# An antibody Fv against Spiroplasma ribosomal protein L7Ae

The binder covers a largely helical face of the 50S ribosomal protein L7Ae from Spiroplasma, where lysines and asparagines surround a few hydrophobic and aromatic side chains. All structures and binding effects here are computed, not measured.

Target: MGLDLDKILGSLGIISSTGKLIYGSKLFDQIKSQKVKIIFTTSDMGKSQLKKINDKANFYNVKIINNLFDSEKLSKAIGKTNIKSVGVSDENFVKLLLNKIE

Starting Fv: VH: EVQLVESGGGLIQPGGSLRLSCAASGLTVSKSLMSWVRQAPGKGLEWVSVLRPNGSTNYAGSVKGRFTISRDNSKNTLYLQMNSLRAEDTAVYYCARTGEDGDNPVWGQGTTVTVSS VL: DIQMTQSPSSLSASVGDRVTITCRASQSITVFLNWYQQKPGKAPKLLIYAADILESGVPSRFSGSGSGTDFTLTISSLQPEDFATYYCQQNYDISLWTFGPGTKVDIK

Here is the predicted structure of the unmutated complex.
């Protein structure tokens, strides 16, 4: 696995700066409307919410990447606090992220 | 009452084809996450395939290219088309449904497929 | 593929015994581990999801624990209706779910 977490977090930061990063209450709504193409969750996400987002990802067939980083690292990278999950819908950003993960 | 009833199992020779059906009542197949799970005699459970409301599918590697999951919404029925059958496909085949929240899965009682010369 | 193993493959126990079954994943699956109970001639029944959350209607004598690669199902006081085969199953990889080989629990 040629994973570079700093590059993944950096890419999420860029996506956040464009206003195209999906998080908070919008994330579940956009998963249901099938806008979200990939989801990241943090290693410290609570069990109830982790199950909920995984079930939605499975139901809507959305790629989900768990346990790469904790909330502190994710939140710092995107300029926020206490963020435990994010989604990406933009096709070009999804391709960029997949190249760094796969 | 929520119910899944599988049918279409039987004895078939290697290389043959068979289509399994799963008739649903008390739930809507097109709005559910629908799965096929099989169990070979004396063995454990194996997930075979899934069909989602949006039409996306996944298959176990052992059946990919040979099996096709589908549904007929007017008949509220899930199907598994099984081609190029092999002895290792011998199993009880269960139909299963899962809700949007991953809750309260419903299972049928299974239909038996035997692939033997 | 994420491979699942279980230990023991079978055990014999008396009513009232505490029973512990373990499951191991070949890579971390975080908490995405389910436990199923299956009786002969019947479809599997979900007992526990997300490693430690009881499914509705499941008796409190069943409990689950673990995260990462090592998981445990415990029956605190075995009842006659608990003699069955128990399977763990990962749903971490939503494109390919895999089951453990099962643990048969027999009455002594």

Binder residues carry H: for the heavy chain or L: for the light, numbered sequentially along each chain; target residues have no prefix. The heavy chain sits mainly over K56 to N61, and the light chain over K47 to N58 and the strand residue N66. Each trial mutates the reference, the best design so far.

## 1. H:R52→L and L:F32→D

In complex with the target, this variant is predicted to lose much of its affinity. In the reference, H:R52 in CDR-H2 hydrogen-bonds to N58 and N61, while L:F32 in CDR-L1 rests against L50 and N54. Leucine cannot supply those bonds, and aspartate puts a charge beside hydrophobic L50. Either could be responsible, and the variant has no reliable pose to inspect.

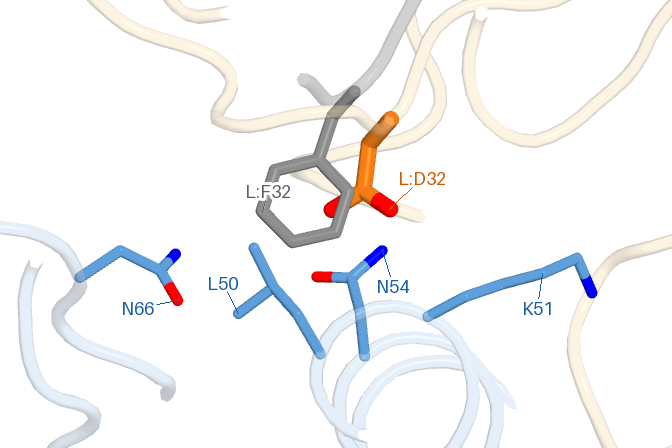
L:F32→D laid onto the reference pose near L50, K51, N54 and N66, with the old side chain gray, the new one orange and target residues blue. Dashes in these pictures mark polar contacts in a single prediction; the text follows the consensus of the predictions, so the two can differ.

## 2. L:S28→N

Predicted affinity is retained. This CDR-L1 position only grazes N67 with either side chain, suggesting that a modest polar swap at the rim matters little. The reference keeps serine.

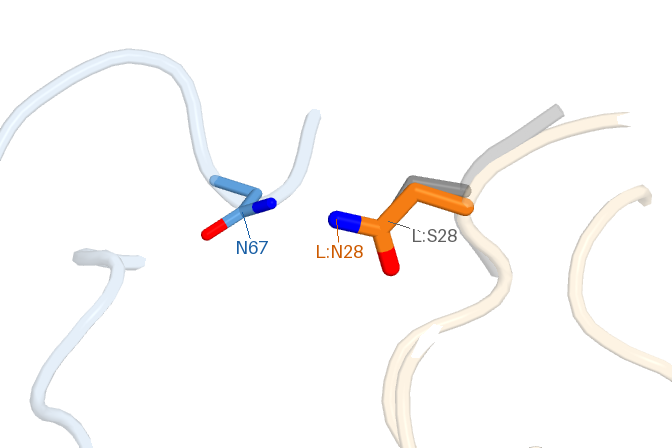
L:S28→N beside target N67.

## 3. H:S32→L and H:R52→V

Relative to the reference, the pair makes the modelled interaction far weaker. H:S32 in CDR-H1 only brushes F59, and leucine adds bulk there, while valine removes the arginine's hydrogen bonds to N58 and N61. The binding mode becomes uncertain, and the two effects cannot be separated.

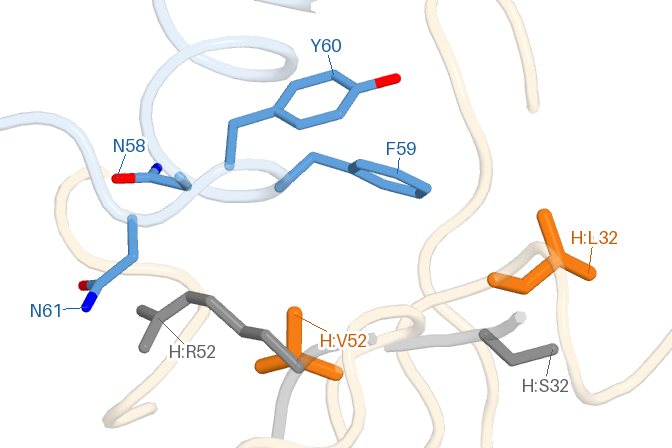
H:R52→V and H:S32→L near target N58, F59, Y60 and N61.

## 4. H:R52→Y and L:W97→Q

This variant is expected to associate about as readily as the reference. Tyrosine still packs against and hydrogen-bonds to N61, but drops the bonds to N58. In CDR-L3, glutamine gives up the tryptophan's contact with N58. The H:N54 bond to the Y60 backbone also goes, as does packing by H:S56 and L:A50.

These losses cost surprisingly little, so reaching N61 with a hydrogen-bonding side chain may be enough at H:52. Neither mutation is kept.

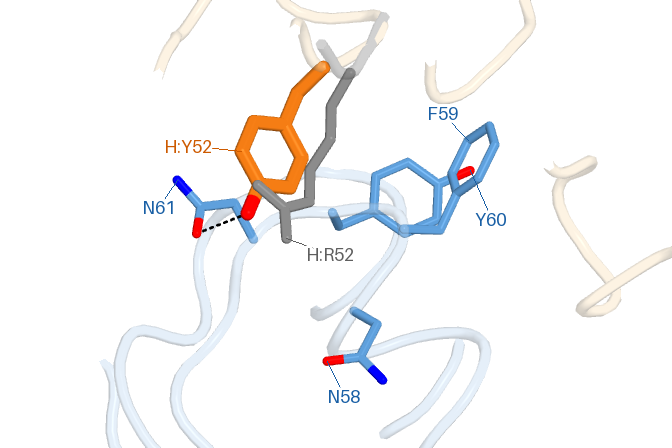
H:R52→Y near target N58, F59, Y60 and N61.

## 5. H:L33→F

The predicted interaction suffers badly. H:L33 in CDR-H1 fits against N58 and F59, whereas the phenylalanine variant finds no dependable pose. Both side chains are hydrophobic, so shape is the likely problem: a larger, rigid ring may not fit where branched leucine does.

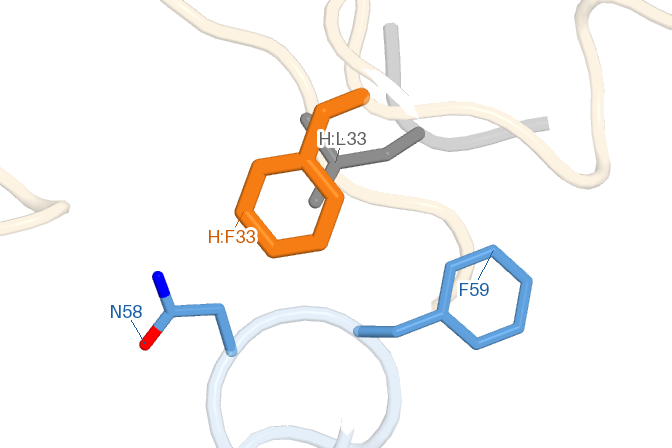
H:L33→F beside target N58 and F59.

## 6. H:S56→T

When this mutation is modelled, the complex is essentially unaffected. Threonine preserves the CDR-H2 hydroxyl, the hydrogen bond to N61 and the packing against it. Its extra methyl appears to add nothing useful, and serine stays.

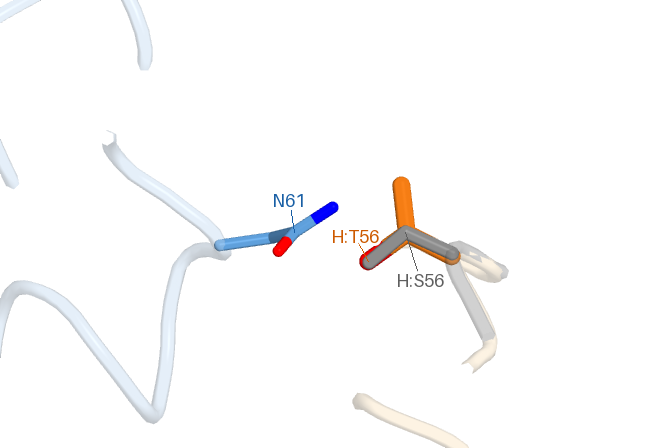
H:S56→T beside target N61.

## 7. L:S28→Y and L:I94→D

Together, these mutations sharply reduce predicted affinity. L:I94 in CDR-L3 lies against A57, N58 and V62, a partly nonpolar patch where a carboxylate could be costly to bury. Tyrosine also brings a large ring to the glancing contact with N67. With no trustworthy pose and both changes made at once, the cause stays open.

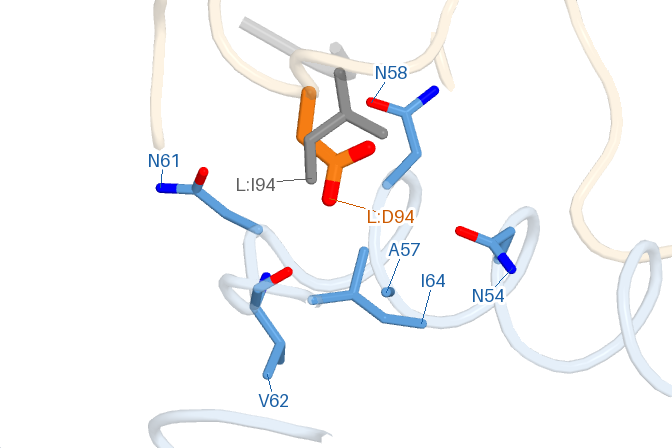
L:I94→D near target A57, N58 and V62.

## 8. H:R52→H and H:E100→W

Predicted affinity is diminished. H:E100 in CDR-H3 forms a salt bridge with K56, hydrogen-bonds to Y60 and packs against both of them and F59. Tryptophan offers an aromatic surface but no negative charge, and histidine may be too short to reproduce the arginine's bonds to N58 and N61. The variant's placement is uncertain, so both explanations are tentative.

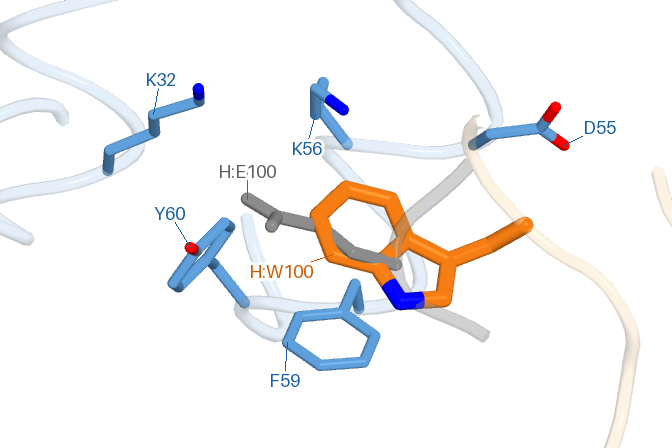
H:E100→W laid onto the reference pose near target K32, K56, F59 and Y60.

## 9. H:E100→R

This mutation makes the computed interaction weaker. It replaces the acidic partner of K56 with a positive charge, in a region that also holds K32. No well-defined pose emerges, but this single change supports the inference that the site prefers an acid.

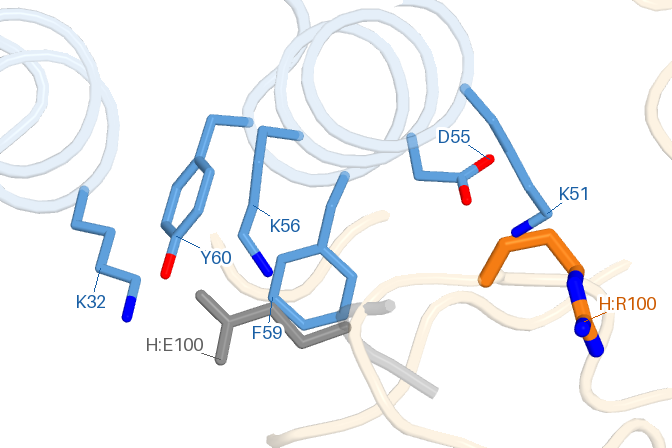
H:E100→R laid onto the reference pose near target K32, K56, F59 and Y60.

## 10. H:L33→Y and L:F32→M

The variant is expected to associate less readily than the reference, and its pose is unresolved. Tyrosine again puts a ring against N58 and F59, while flexible methionine replaces the flat surface lying on L50 and N54. Crowding at H:33 would fit trial 5, although this loss is smaller and the methionine's share is unknown.

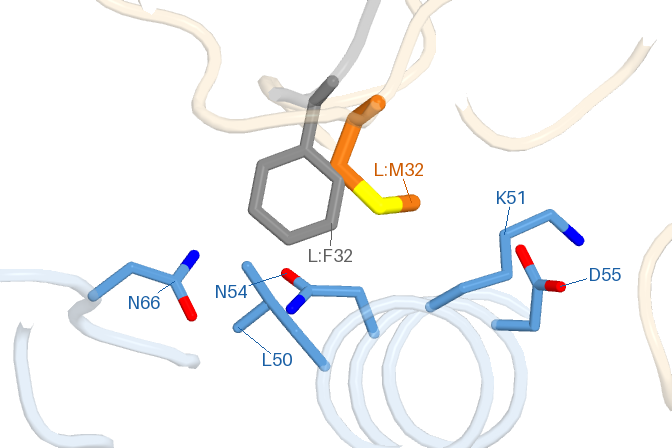
L:F32→M near target L50, K51 and N54.

## 11. L:T30→S and L:I94→G

The predicted interaction is largely unaffected. In CDR-L1, serine skims L50, N66 and N67 just as threonine does. Glycine gives up the packing on A57, N58 and V62, but its backbone hydrogen-bonds to N58, and H:E100 gains a salt bridge with K32.

The isoleucine thus looks replaceable, which suggests that lost packing alone does not explain trial 7. The reference is unchanged.

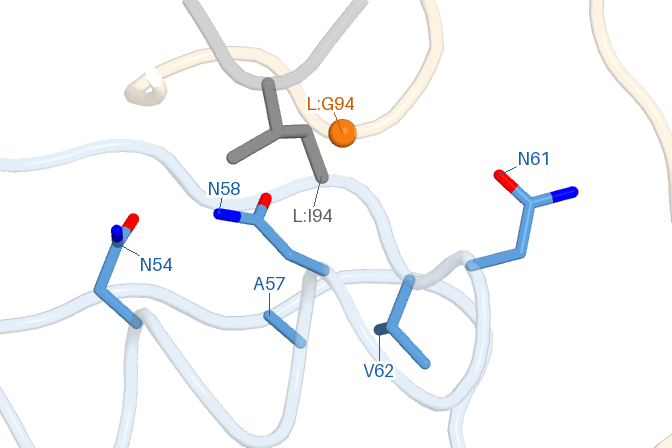
L:I94→G near target A57, N58 and V62.

## 12. L:Y49→W

In the model, this mutation destabilizes the complex. L:Y49 is a framework residue that packs against K51, whose long aliphatic stem suits an aromatic neighbor. Tryptophan is also aromatic, but its wider ring may not fit the same space. No reliable pose is available to check this.

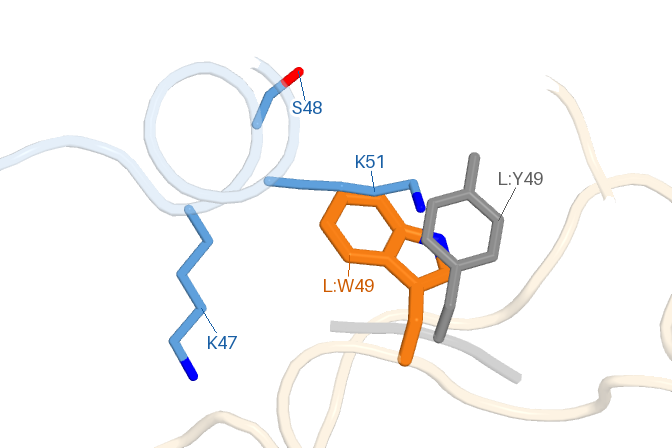
L:Y49→W near target K47, S48 and K51.

## 13. L:T30→I and L:L96→P

This pair is predicted to enhance affinity. Where threonine only skims L50, N66 and N67, the larger, nonpolar isoleucine packs against both asparagines. L:96 in CDR-L3 makes no persistent target contact as leucine or proline, though proline could influence the loop's shape. H:D101 loses its backbone hydrogen bond to K51.

Closer packing is a plausible source of the gain, but neither mutation is tested alone. Both enter the new reference.

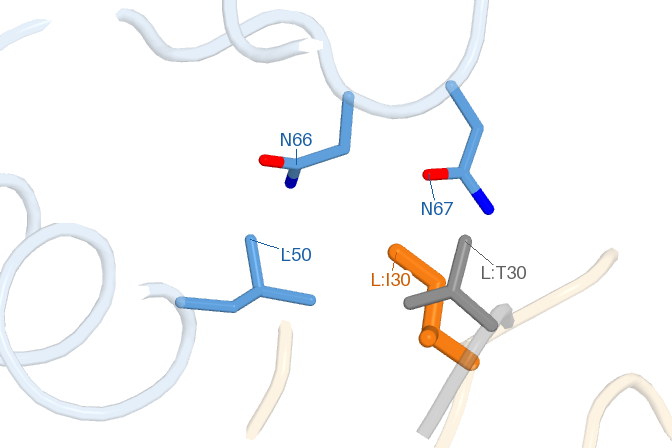
L:T30→I near target L50, N66 and N67.

## 14. H:S56→A and L:D52→S

Predicted affinity falls below that of the updated reference, and the pose becomes uncertain. H:S56 now only brushes N61, whereas L:D52 in CDR-L2 forms a salt bridge with K47. Losing that charge pair seems the likelier cause, although removal of the serine hydroxyl may contribute. Neither mutation is kept.

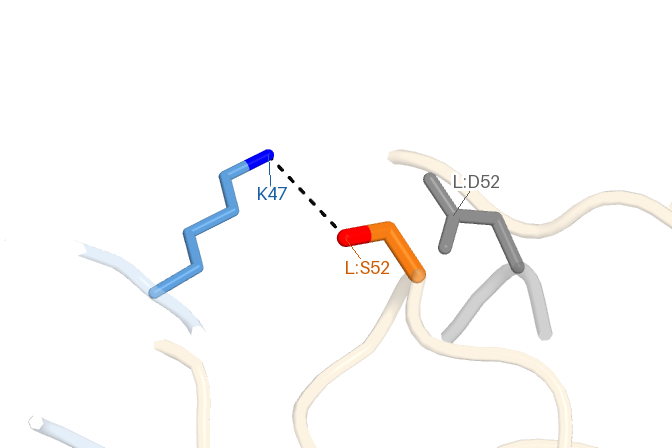
L:D52→S beside target K47.

## 15. L:V31→F

This mutation makes the modelled interaction far stronger. In the reference, the CDR-L1 valine hardly reaches K47. Phenylalanine extends across K47, L50 and K51, where the leucine and the lysine stems offer a nonpolar bed for a ring.

H:D101 regains its backbone bond to K51, and the L:N91 backbone bonds to N58, while H:R52 loses its bond to N61 and L:I30 its packing on N67. Filling underused space probably drives the gain, and the variant becomes the reference.

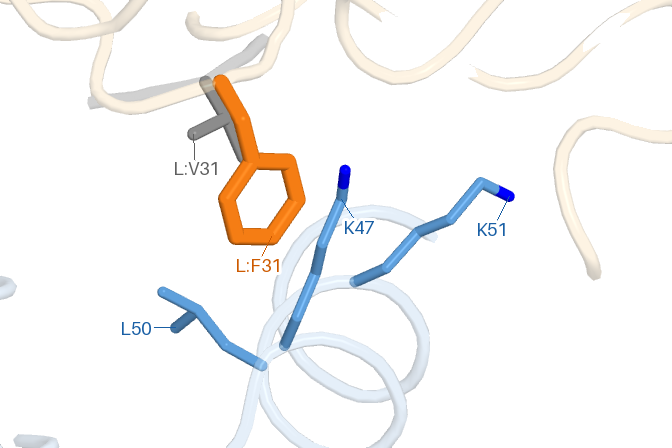
L:V31→F near target K47, L50 and K51.

## The resulting design

The best design carries L:T30→I, L:V31→F and L:L96→P. It has a confidently modelled interface and is predicted to bind far better than the starting Fv.

Final Fv: VH: EVQLVESGGGLIQPGGSLRLSCAASGLTVSKSLMSWVRQAPGKGLEWVSVLRPNGSTNYAGSVKGRFTISRDNSKNTLYLQMNSLRAEDTAVYYCARTGEDGDNPVWGQGTTVTVSS VL: DIQMTQSPSSLSASVGDRVTITCRASQSIIFFLNWYQQKPGKAPKLLIYAADILESGVPSRFSGSGSGTDFTLTISSLQPEDFATYYCQQNYDISPWTFGPGTKVDIK

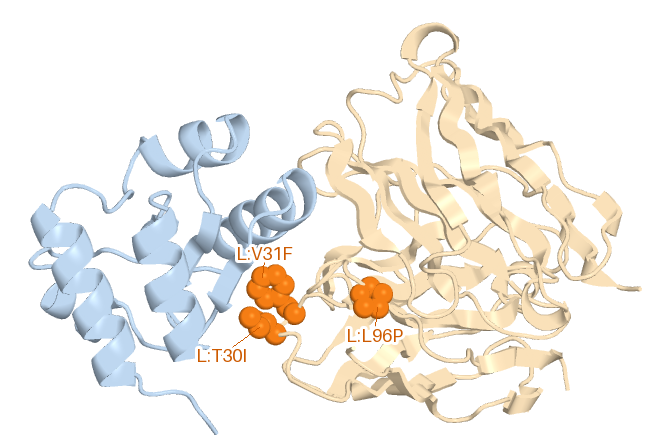
The whole final complex, with the target pale blue, the binder pale orange and the side chains that differ from the start as orange spheres.

## What this target wants from a binder

The predictions favor hydrophobic coverage of K47, L50 and K51 by the light chain. Phenylalanine at L:31 has the clearest support, flanked by L:F32 and L:Y49. Isoleucine at L:30 extends the coverage toward N66, though its benefit is seen only together with L:P96.

They also favor acids facing the lysines: H:E100 at K32 and K56, H:D101 at K56, and L:D52 at K47. Around F59 and N61, the preferred arrangement is leucine at H:33 and a long side chain capable of hydrogen bonding at H:52, either arginine or possibly tyrosine. Conservative polar swaps at L:28 and H:56 make little difference.

The models argue against a positive charge at H:100, an aromatic ring at H:33 and tryptophan at L:49. On weaker evidence from paired mutations, they also disfavor aliphatic residues or histidine at H:52, aspartate at L:32 or L:94, and removing the acid at L:52. Added bulk appears to pay where a side chain falls short of a nonpolar surface, and to cost where the fit is already close.